Biochemist: The starting design is an antibody Fv against the restriction alleviation protein Lar from Eubacteriales.

The target sequence is MKWLRNLESLSECDKVGSCPFCGSNDTGYNATKVNGDMGYVVIWCNECKKFYVISRAKITEKMKNSQDVPKGIF

The starting design is VH: EVQLVQSGAEVKKPGSSVKVSCKASGGNFRKYPISWVRQAPGQGLEWMGAIIPKFGYANYAQKFQGRVTITADESTSTAYMELSSLRSEDTAVYYCARDFPAPGDGYYWGQGTLVTVSS VL: NFMLTQPHSVSESPGKTVTISCTRSSGSIGSGPVQWYQQRPGSAPTTVIYEYNKRPSGVPDRFSGSIDSSSNSASLTISGLKTEDEADYYCQSDHGYLLGWIFGGGTKLTVL

Structure prediction before any mutation:
């Protein structure tokens, strides 16, 4: 719900975009393949530490900026 | 390919805690989420929570929030579920399951752990 | 969140076909992949269908799964019923986000 625009931006542009809770642009994601092209995606804000887990996602070739989840997000 | 082997049955007194283990063999423990499900005698399956071992991220069903803790140890490929403040209603078989399908095999389940809570 | 509703019990004769329904209360049935588990007494559940209609290797092809968007439901169909099919059957789905499984209430299949 609150991360919907971020998910759309990630899917289309490989960018999480602004945090929907605090407005910070300091955001990131991790995409992890589990089976073939399917896996999970974690998105987060580094400023307010809010995050979201997409537990069933297609990991596309456009997802080129995946990072390790920073300490402190969970 | 993947097996989930759980710790043995336990008998507990009300007010105590239980910690059930789930050891995975085969596959990549780090990236596969593990769910915990329980089943009281004669009742259905009830999801308790799950963990992604890679991140140590756990999420819990609201009913168990505050009483359940799910953890994972990558060095031993083992997930744990700890349920505190036990009551007789917590008497159940507790299962772990891999929370993502295996290619061609679907979802793997552990054999179950009976926890009996009685005076 | 949502609920998955199954009939409490179904029965049918050997050799016949039975269909067990799993109706989702809110949101689309197509939004979260549906699994079907078989559980015999005293045993752990085993997967008979995953991701709506996929059959694990070793599961007989007389087990099949489907969805129907108009009734917002998934179905498990077992043709050529055998006495060994007598078991409890659970459907399960998720939101596709924030780790969280939802189970149906279970269906006891009796083969008479």
């Amino acid at each position: 719900m609150k991360w919907l625009r971020n998910l759309e931006s990630l899917s289309e542009c490989d960018k999480v975009g602004s945090c929907p809770f605090c407005g910070s642009n300091d955001t990131g994601y991790n995409a992890t393949k589990v089976n073939g092209d399917m896996g999970y995606v974690v998105i987060w804000c580094n400023e307010c530490k809010k995050f979201y887990v997409i537990s069933r996602a297609k990991i596309t070739e456009k997802m080129k900026n995946s990072q390790d989840v920073p300490k402190g997000i969970f | 390919e993947v097996q989930l082997v759980q710790s043995g049955a336990e008998v507990k007194k009300p007010g105590s805690s239980v910690k059930v283990s789930c050891k995975a063999s085969g596959g990549n423990f780090r990236k596969y989420p593990i769910s915990w499900v329980r089943q009281a005698p004669g009742q259905g399956l009830e999801w308790m929570g799950a963990i992604i071992p890679k991140f140590g991220y756990a999420n819990y069903a609201q009913k168990f929030q505050g009483r359940v803790t799910i953890t994972a140890d990558e060095s031993t490929s083992t997930a744990y579920m700890e349920l505190s403040s036990l009551r007789s209603e917590d008497t159940a078989v507790y299962y772990c399951a891999r929370d993502f399908p295996a290619p061609g095999d679907g979802y793997y389940w552990g054999q179950g752990t009976l926890v009996t809570v009685s005076s | 969140n949502f609920m998955l509703t199954q009939p409490h019990s179904v029965s049918e004769s050997p050799g016949k076909t039975v269909t067990i329904s799993c109706t989702r209360s809110s949101g689309s049935i197509g939004s979260g992949p549906v699994q079907w588990y078989q559980q015999r007494p005293g045993s752990a559940p085993t997967t008979v269908i995953y991701e709506y209609n996929k059959r694990p290797s070793g599961v007989p092809d007389r087990f099949s799964g489907s969805i129907d968007s108009s009734s917002n439901s998934a179905s498990l169909t077992i043709s050529g019923l055998k006495t060994e099919d007598e078991a409890d059957y659970y459907c399960q789905s998720d939101h596709g986000y924030l780790l969280g499984w939802i189970f149906g209430g279970g269906t006891k299949l009796t083969v008479l």

How does it sit on Lar?

Structural biologist: All the structures and outcomes here come from computer predictions assessed at the interface, not from measurements. HC and LC mark the antibody's heavy and light chains, each numbered sequentially.

HC Phe55 and Tyr57 cover a largely hydrophobic surface that includes target Tyr40, Phe51, Val53, Val69 and Phe74. HC Lys31 and Tyr32 meet target Thr32 and Val34, while HC Phe100, Pro101 and Tyr107 gather around target Arg56. In the third LC binding loop, Gly96 and Leu98 form backbone hydrogen bonds with target Ser55 and Val53.

Biochemist: What does changing LC Leu98 to Met do?

Structural biologist: It gives a predicted gain, and this mutant becomes the working design. Met keeps the backbone bond to target Val53 and adds packing against target Phe51, Tyr52 and Val53. The backbones of LC Met98 and Leu99 also bond to target Ser55. A flexible, unbranched side chain probably settles onto this strand more easily than leucine.

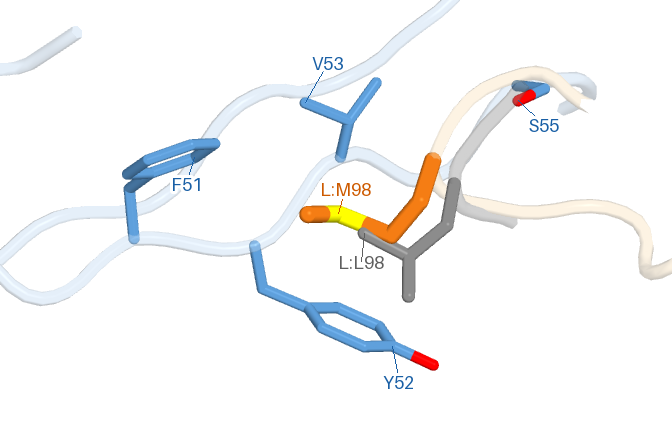
LC Leu98 to Met, with the old side chain gray, the new one orange, and target Phe51, Tyr52, Val53 and Ser55 blue. Throughout, dashed lines are the polar contacts of just the one model drawn; only those that persist from model to model count as bonds in the text.

Biochemist: And LC Glu51 to Tyr?

Structural biologist: The prediction is essentially unchanged. Glu only grazes target Arg56, and Tyr only grazes that residue and target Met38. The arginine trades its hydrogen bond with HC Tyr107 for a salt bridge with HC Asp99, which may even out. The working design keeps Glu.

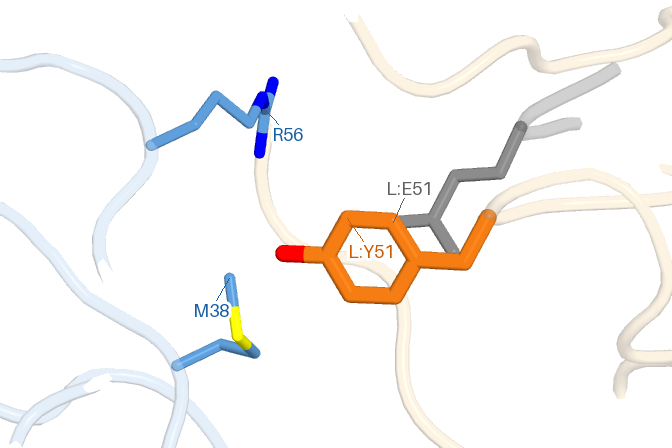
LC Glu51 to Tyr, beside target Met38 and Arg56.

Biochemist: What about HC Phe100 to Tyr?

Structural biologist: There is no clear predicted gain or loss, so Phe stays. Tyr still lies against target Val34, Gly39 and Arg56, giving up Met38 while hydrogen bonding to the target backbone at Gly39 and Ser55. Those bonds may only repay the cost of taking a hydroxyl out of water.

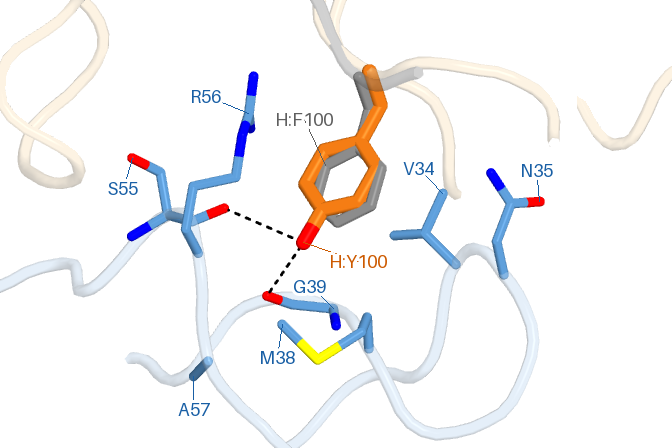
HC Phe100 to Tyr, among target Val34, Met38, Gly39, Ser55 and Arg56.

Biochemist: How does a mutant fare with HC Tyr57 to Glu, HC Pro103 to Arg, LC Gly96 to Leu and LC Leu99 to Arg?

Structural biologist: It shows a large predicted loss and is dropped. The antibody cannot be placed reliably, so its new contacts are unknown. Putting a charge where HC Tyr57 covered target Phe51, Val53 and Phe74 is a plausible cause, but any of the changes could contribute.

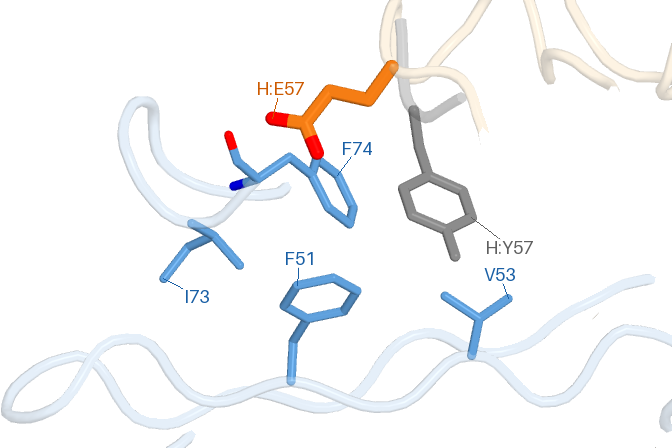
HC Tyr57 to Glu, with the mutant laid onto the earlier design's pose near target Phe51, Val53, Ile73 and Phe74.

Biochemist: What happens with HC Phe55 to Ser?

Structural biologist: It comes out about level and is not adopted. Ser still touches target Val69 and Phe74 but no longer reaches target Asn30, Tyr40 or Val42, and HC Lys31 loses its backbone bond to target Tyr40. Despite its broad contact, the ring appears dispensable.

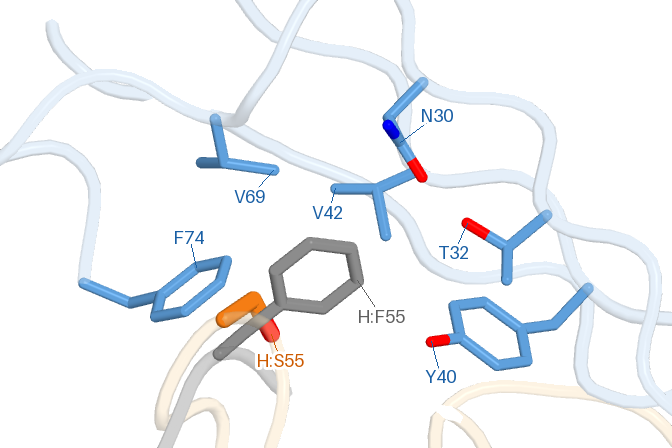
HC Phe55 to Ser, with target Asn30, Tyr40, Val42, Val69 and Phe74.

Biochemist: Take HC Phe100 to Arg, HC Pro103 to Glu, HC Tyr107 to Phe and LC Tyr97 to Trp together.

Structural biologist: The predicted loss is large, and none is kept. HC Arg100 brings a positive charge close to target Arg56 and gives up packing on target Val34, Met38 and Gly39. HC Phe107 lacks the hydroxyl that bonded to that arginine, and HC Glu103 leaves target Asn35, though LC Trp97 still meets target Tyr52. Repulsion and lost packing probably add up.

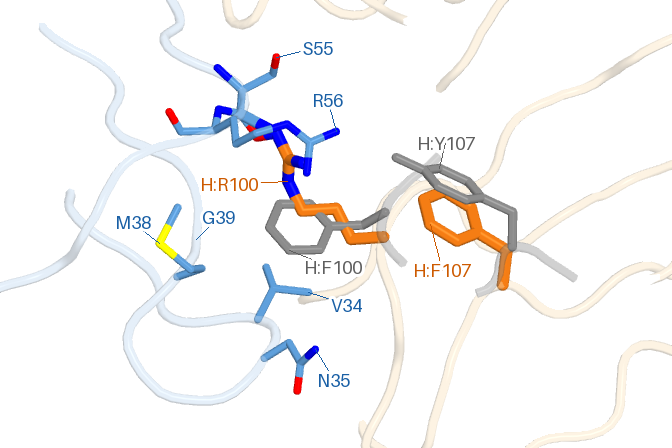
HC Phe100 to Arg and HC Tyr107 to Phe, near target Val34, Met38 and Arg56.

Biochemist: And HC Pro103 to Lys, LC Gly96 to Asp and LC Met98 to Leu?

Structural biologist: That is a predicted loss, so the working design stands. LC Leu98 lacks methionine's packing along target Phe51 to Val53, and LC Asp96 loses the backbone pairing with target Ser55. HC Lys103 hardly reaches target Asn35. The return to Leu likely contributes, given the earlier direct comparison.

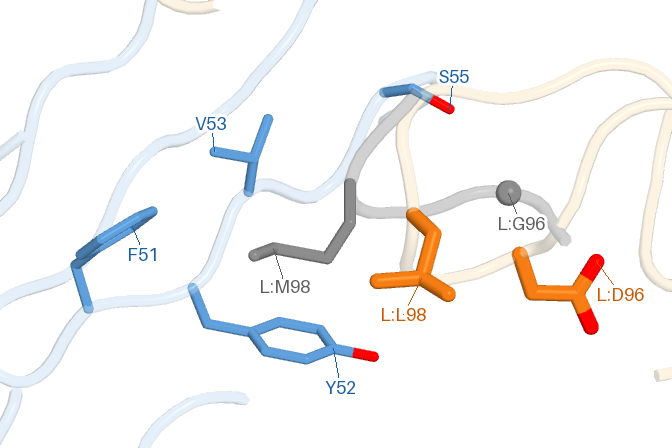
LC Met98 to Leu and LC Gly96 to Asp, along target Phe51, Tyr52, Val53 and Ser55.

Biochemist: What of HC Tyr32 to Arg, HC Phe100 to Leu and LC Gly96 to Asn?

Structural biologist: A large predicted loss rules this mutant out. HC Arg32 stays against target Val34 but loses tyrosine's hydrogen bond to target Asn35, and HC Leu100 no longer covers target Met38 and Gly39. LC Asn96 adds contact with target Arg56, yet LC Met98 and Leu99 lose their bonds to target Ser55. The blame cannot be apportioned.

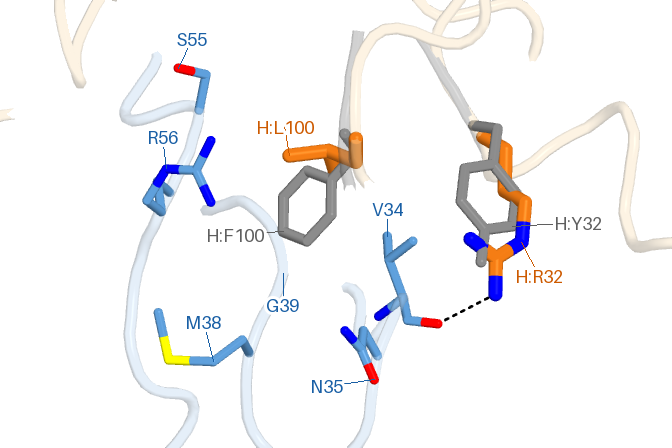
HC Phe100 to Leu and HC Tyr32 to Arg, with target Val34, Asn35, Met38 and Gly39.

Biochemist: How about HC Arg30 to Val?

Structural biologist: The prediction hardly moves, and Arg remains. Either residue only brushes target Tyr40, which suggests a peripheral position.

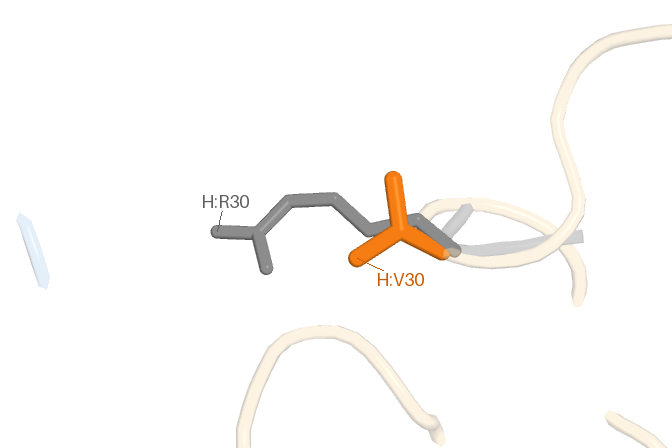
HC Arg30 to Val, with no target residue near enough to draw.

Biochemist: What do HC Tyr57 to Phe, HC Pro103 to Thr and LC Met98 to Val give?

Structural biologist: They give a predicted loss and are set aside. HC Phe57 preserves the ring's packing, and HC Thr103 hydrogen bonds to target Asn35. LC Val98, however, only skims the target strand and loses the backbone bonds to Val53 and Ser55 there. Short, branched valine may be unable to lie as methionine does.

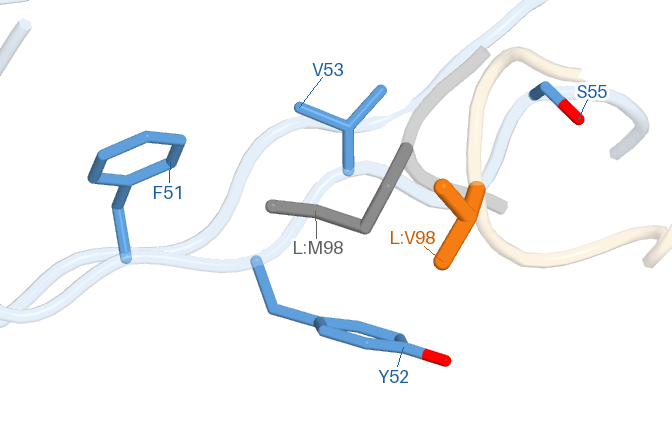
LC Met98 to Val, beside target Phe51, Tyr52, Val53 and Ser55.

Biochemist: And HC Lys31 to Asn, HC Ala58 to Pro, HC Phe100 to Tyr and LC Met98 to Val?

Structural biologist: Here the predicted loss is large, so nothing carries forward. LC Val98 again lacks methionine's packing, and HC Asn31 loses the backbone bond to target Tyr40. HC Tyr100 bonds to target Gly39 but comes off target Arg56. HC Pro58 has no stable target contact, though proline could strain the neighboring loop.

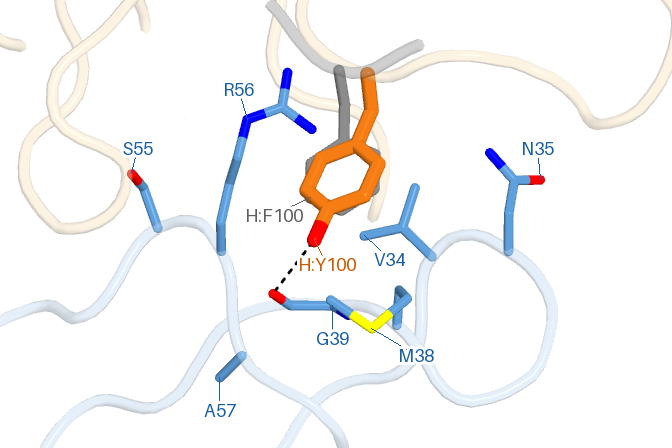
HC Phe100 to Tyr, near target Val34, Met38, Gly39 and Arg56.

Biochemist: Consider HC Ile52 to Leu, LC Pro33 to Tyr, LC Gly96 to Arg and LC Gly100 to Val.

Structural biologist: This mutant brings a predicted gain, and all its changes enter the working design. LC Tyr33 rests against target Arg56, which proline scarcely reached. LC Arg96 keeps the backbone pairing with target Ser55, and LC Tyr97 gains contact with target Met1 and Ile54. HC Leu52 meets target Tyr40 as Ile did, while LC Val100 makes no lasting contact. The added LC packing may outweigh the contacts lost at HC Lys31 and Phe55, but no single change can be credited.

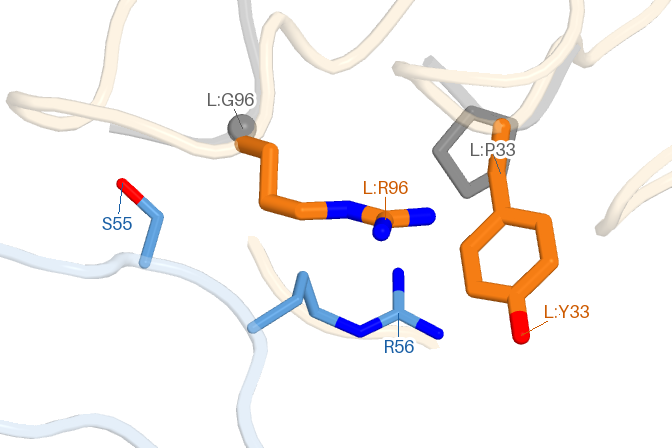
LC Gly96 to Arg and LC Pro33 to Tyr, with target Ser55 and Arg56.

Biochemist: What about HC Pro101 to Ala, LC Glu51 to Gln and LC Asp94 to Asn?

Structural biologist: The result is a predicted loss, and they are discarded. In the working design, both LC acids now form salt bridges with target Arg56, and HC Pro101 lies against it. The mutant gives those up, leaving a hydrogen bond from LC Asn94, while LC Met98 also loses part of its hold. The arginine plausibly prefers some negative charge nearby.

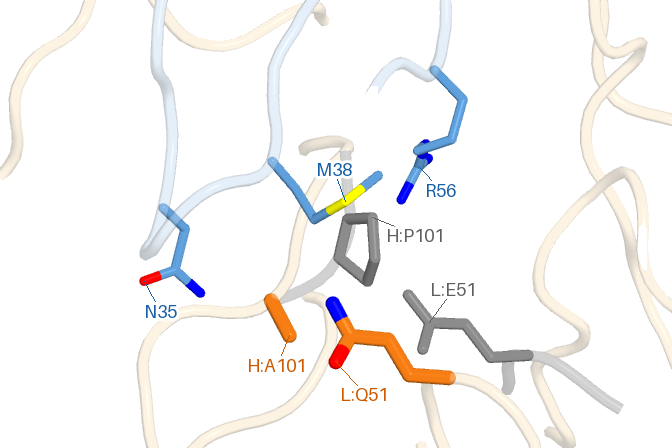
HC Pro101 to Ala and LC Glu51 to Gln, around target Asn35, Met38 and Arg56.

Biochemist: And HC Tyr57 to Gln, HC Phe100 to Tyr and LC Tyr97 to Trp?

Structural biologist: A large loss is predicted, so the working design holds. HC Gln57 loses target Val53, and LC Trp97 leaves target Met1, Tyr52 and Ile54 for target Leu7. LC Met98 also comes away from target Phe51 and Val53. Since HC Tyr100 was neutral alone, the other changes are likelier causes.

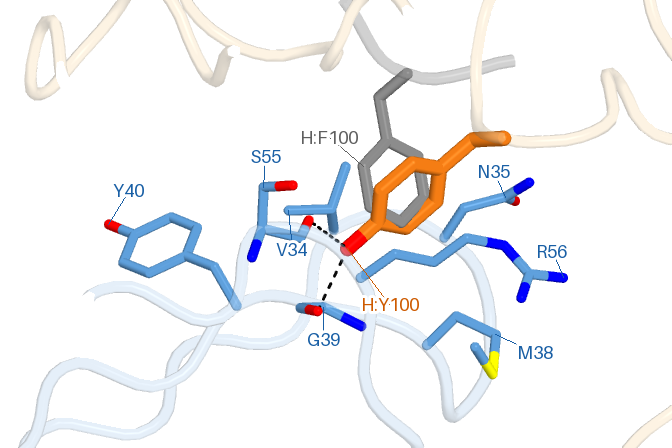
HC Phe100 to Tyr, beside target Val34, Gly39, Ser55 and Arg56.

Biochemist: How do HC Lys31 to Asn, HC Phe55 to Val and HC Ala102 to Ser fare?

Structural biologist: They yield a predicted gain and join the working design. Where Lys made only glancing contact, HC Asn31 sits against target Thr32 and bonds to the backbone of target Lys33. HC Asn28 also gains a bond to the target Val34 backbone. HC Val55 retains target Tyr40, Val69 and Phe74 but not Asn30, and HC Ser102 stays marginal. A closer fit along the target strand may explain it, though the changes are not separated.

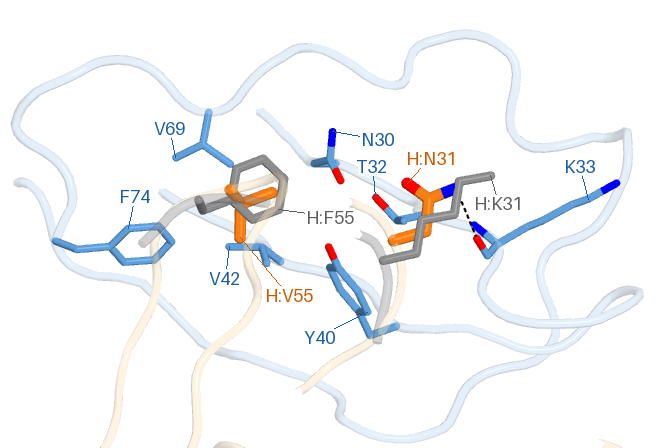
HC Phe55 to Val and HC Lys31 to Asn, with target Thr32, Lys33, Tyr40, Val69 and Phe74.

Biochemist: What does HC Tyr57 to Phe do alone?

Structural biologist: It is about neutral in the prediction, and Tyr is retained. Both rings cover target Phe51, Val53 and Phe74, so the hydroxyl seems to add little.

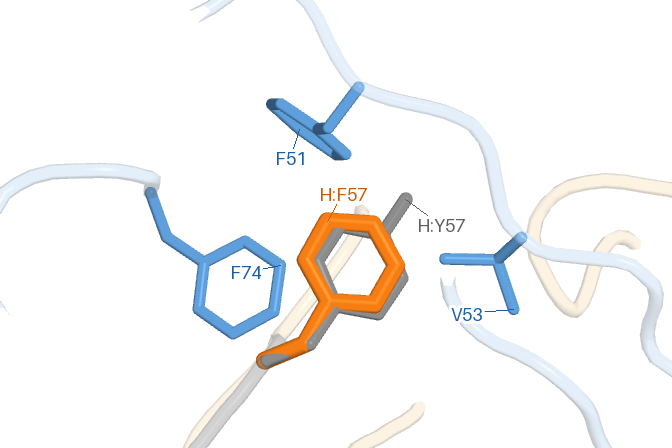
HC Tyr57 to Phe, against target Phe51, Val53 and Phe74.

Biochemist: And HC Val55 to Phe, HC Ser102 to Ala, LC His95 to Asn and LC Met98 to Glu?

Structural biologist: That mutant shows a predicted loss and is not kept. HC Phe55 regains target Asn30 and Val42, while HC Ala102 and LC Asn95 remain at the fringe. LC Glu98 loses the packing along target Phe51 to Val53 and the backbone pairing there. A carboxylate probably suits that nonpolar surface poorly.

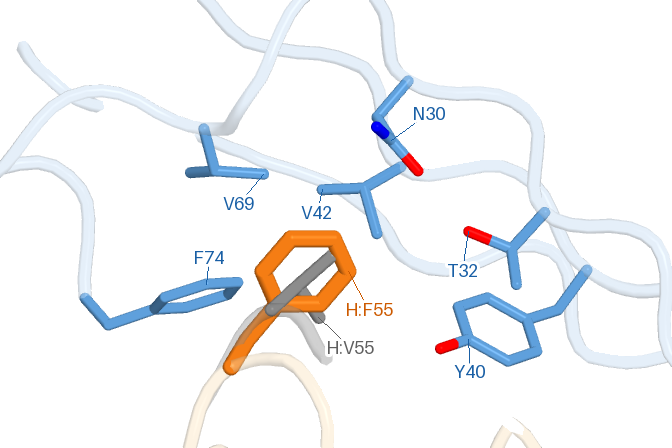
HC Val55 to Phe, among target Asn30, Tyr40, Val42, Val69 and Phe74.

Biochemist: What about HC Val55 to Tyr, HC Tyr57 to Phe, HC Phe100 to Tyr and LC Met98 to Val?

Structural biologist: It is a predicted loss, leaving the working design as it is. HC Tyr55 adds a hydrogen bond to target Asn30, and HC Tyr100 bonds to the target backbone, but HC Asn28, Tyr32 and Tyr107 lose their bonds. LC Val98 again lacks methionine's packing. The changes at HC 57 and 100 were each neutral alone, which points tentatively to the others.

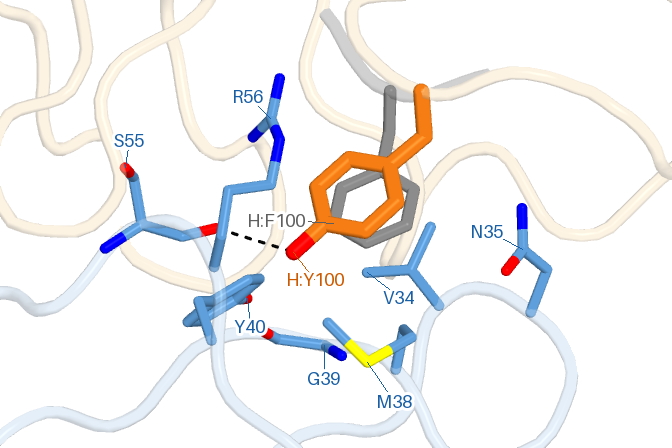
HC Phe100 to Tyr, with target Val34, Met38, Gly39, Ser55 and Arg56.

Biochemist: Which design comes out best overall?

Structural biologist: The one carrying HC Asn31, Leu52, Val55 and Ser102 with LC Tyr33, Arg96, Met98 and Val100. It shows a large predicted gain over the start, with a confidently modelled interface.

Its sequence is VH: EVQLVQSGAEVKKPGSSVKVSCKASGGNFRNYPISWVRQAPGQGLEWMGAILPKVGYANYAQKFQGRVTITADESTSTAYMELSSLRSEDTAVYYCARDFPSPGDGYYWGQGTLVTVSS VL: NFMLTQPHSVSESPGKTVTISCTRSSGSIGSGYVQWYQQRPGSAPTTVIYEYNKRPSGVPDRFSGSIDSSSNSASLTISGLKTEDEADYYCQSDHRYMLVWIFGGGTKLTVL

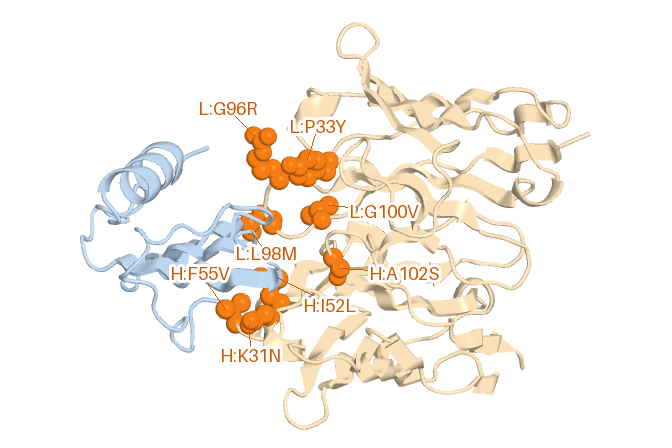
The whole final complex, with the target pale blue, the binder pale orange and side chains that differ from the start as orange spheres.

Biochemist: So what does this target want from a binder?

Structural biologist: The predictions favor an LC loop at positions 96 to 99 whose backbone bonds to target Val53 and Ser55, with Tyr at 97 and Met at 98. That methionine is the only gain traced to a single change. Every mutant replacing it with Leu, Val or Glu fares worse, as do those with Trp at LC 97, though always alongside other changes.

Around target Arg56, they favor an aromatic ring at HC 100, packing from HC Pro101, a hydrogen bond from HC Tyr107 and an acid such as LC Asp94. Against target Phe51, Val53 and Phe74, either Tyr or Phe serves at HC 57. HC 55 can be smaller, and Asn at HC 31 can reach the target backbone in a suitable setting.

They argue against positive charge at HC 100, neutralizing both LC acids beside target Arg56, and replacing the HC 57 ring with Glu or Gln, although that evidence comes from combined changes. Extra hydrogen bonds do not by themselves ensure a predicted gain, especially when packing is given up for them.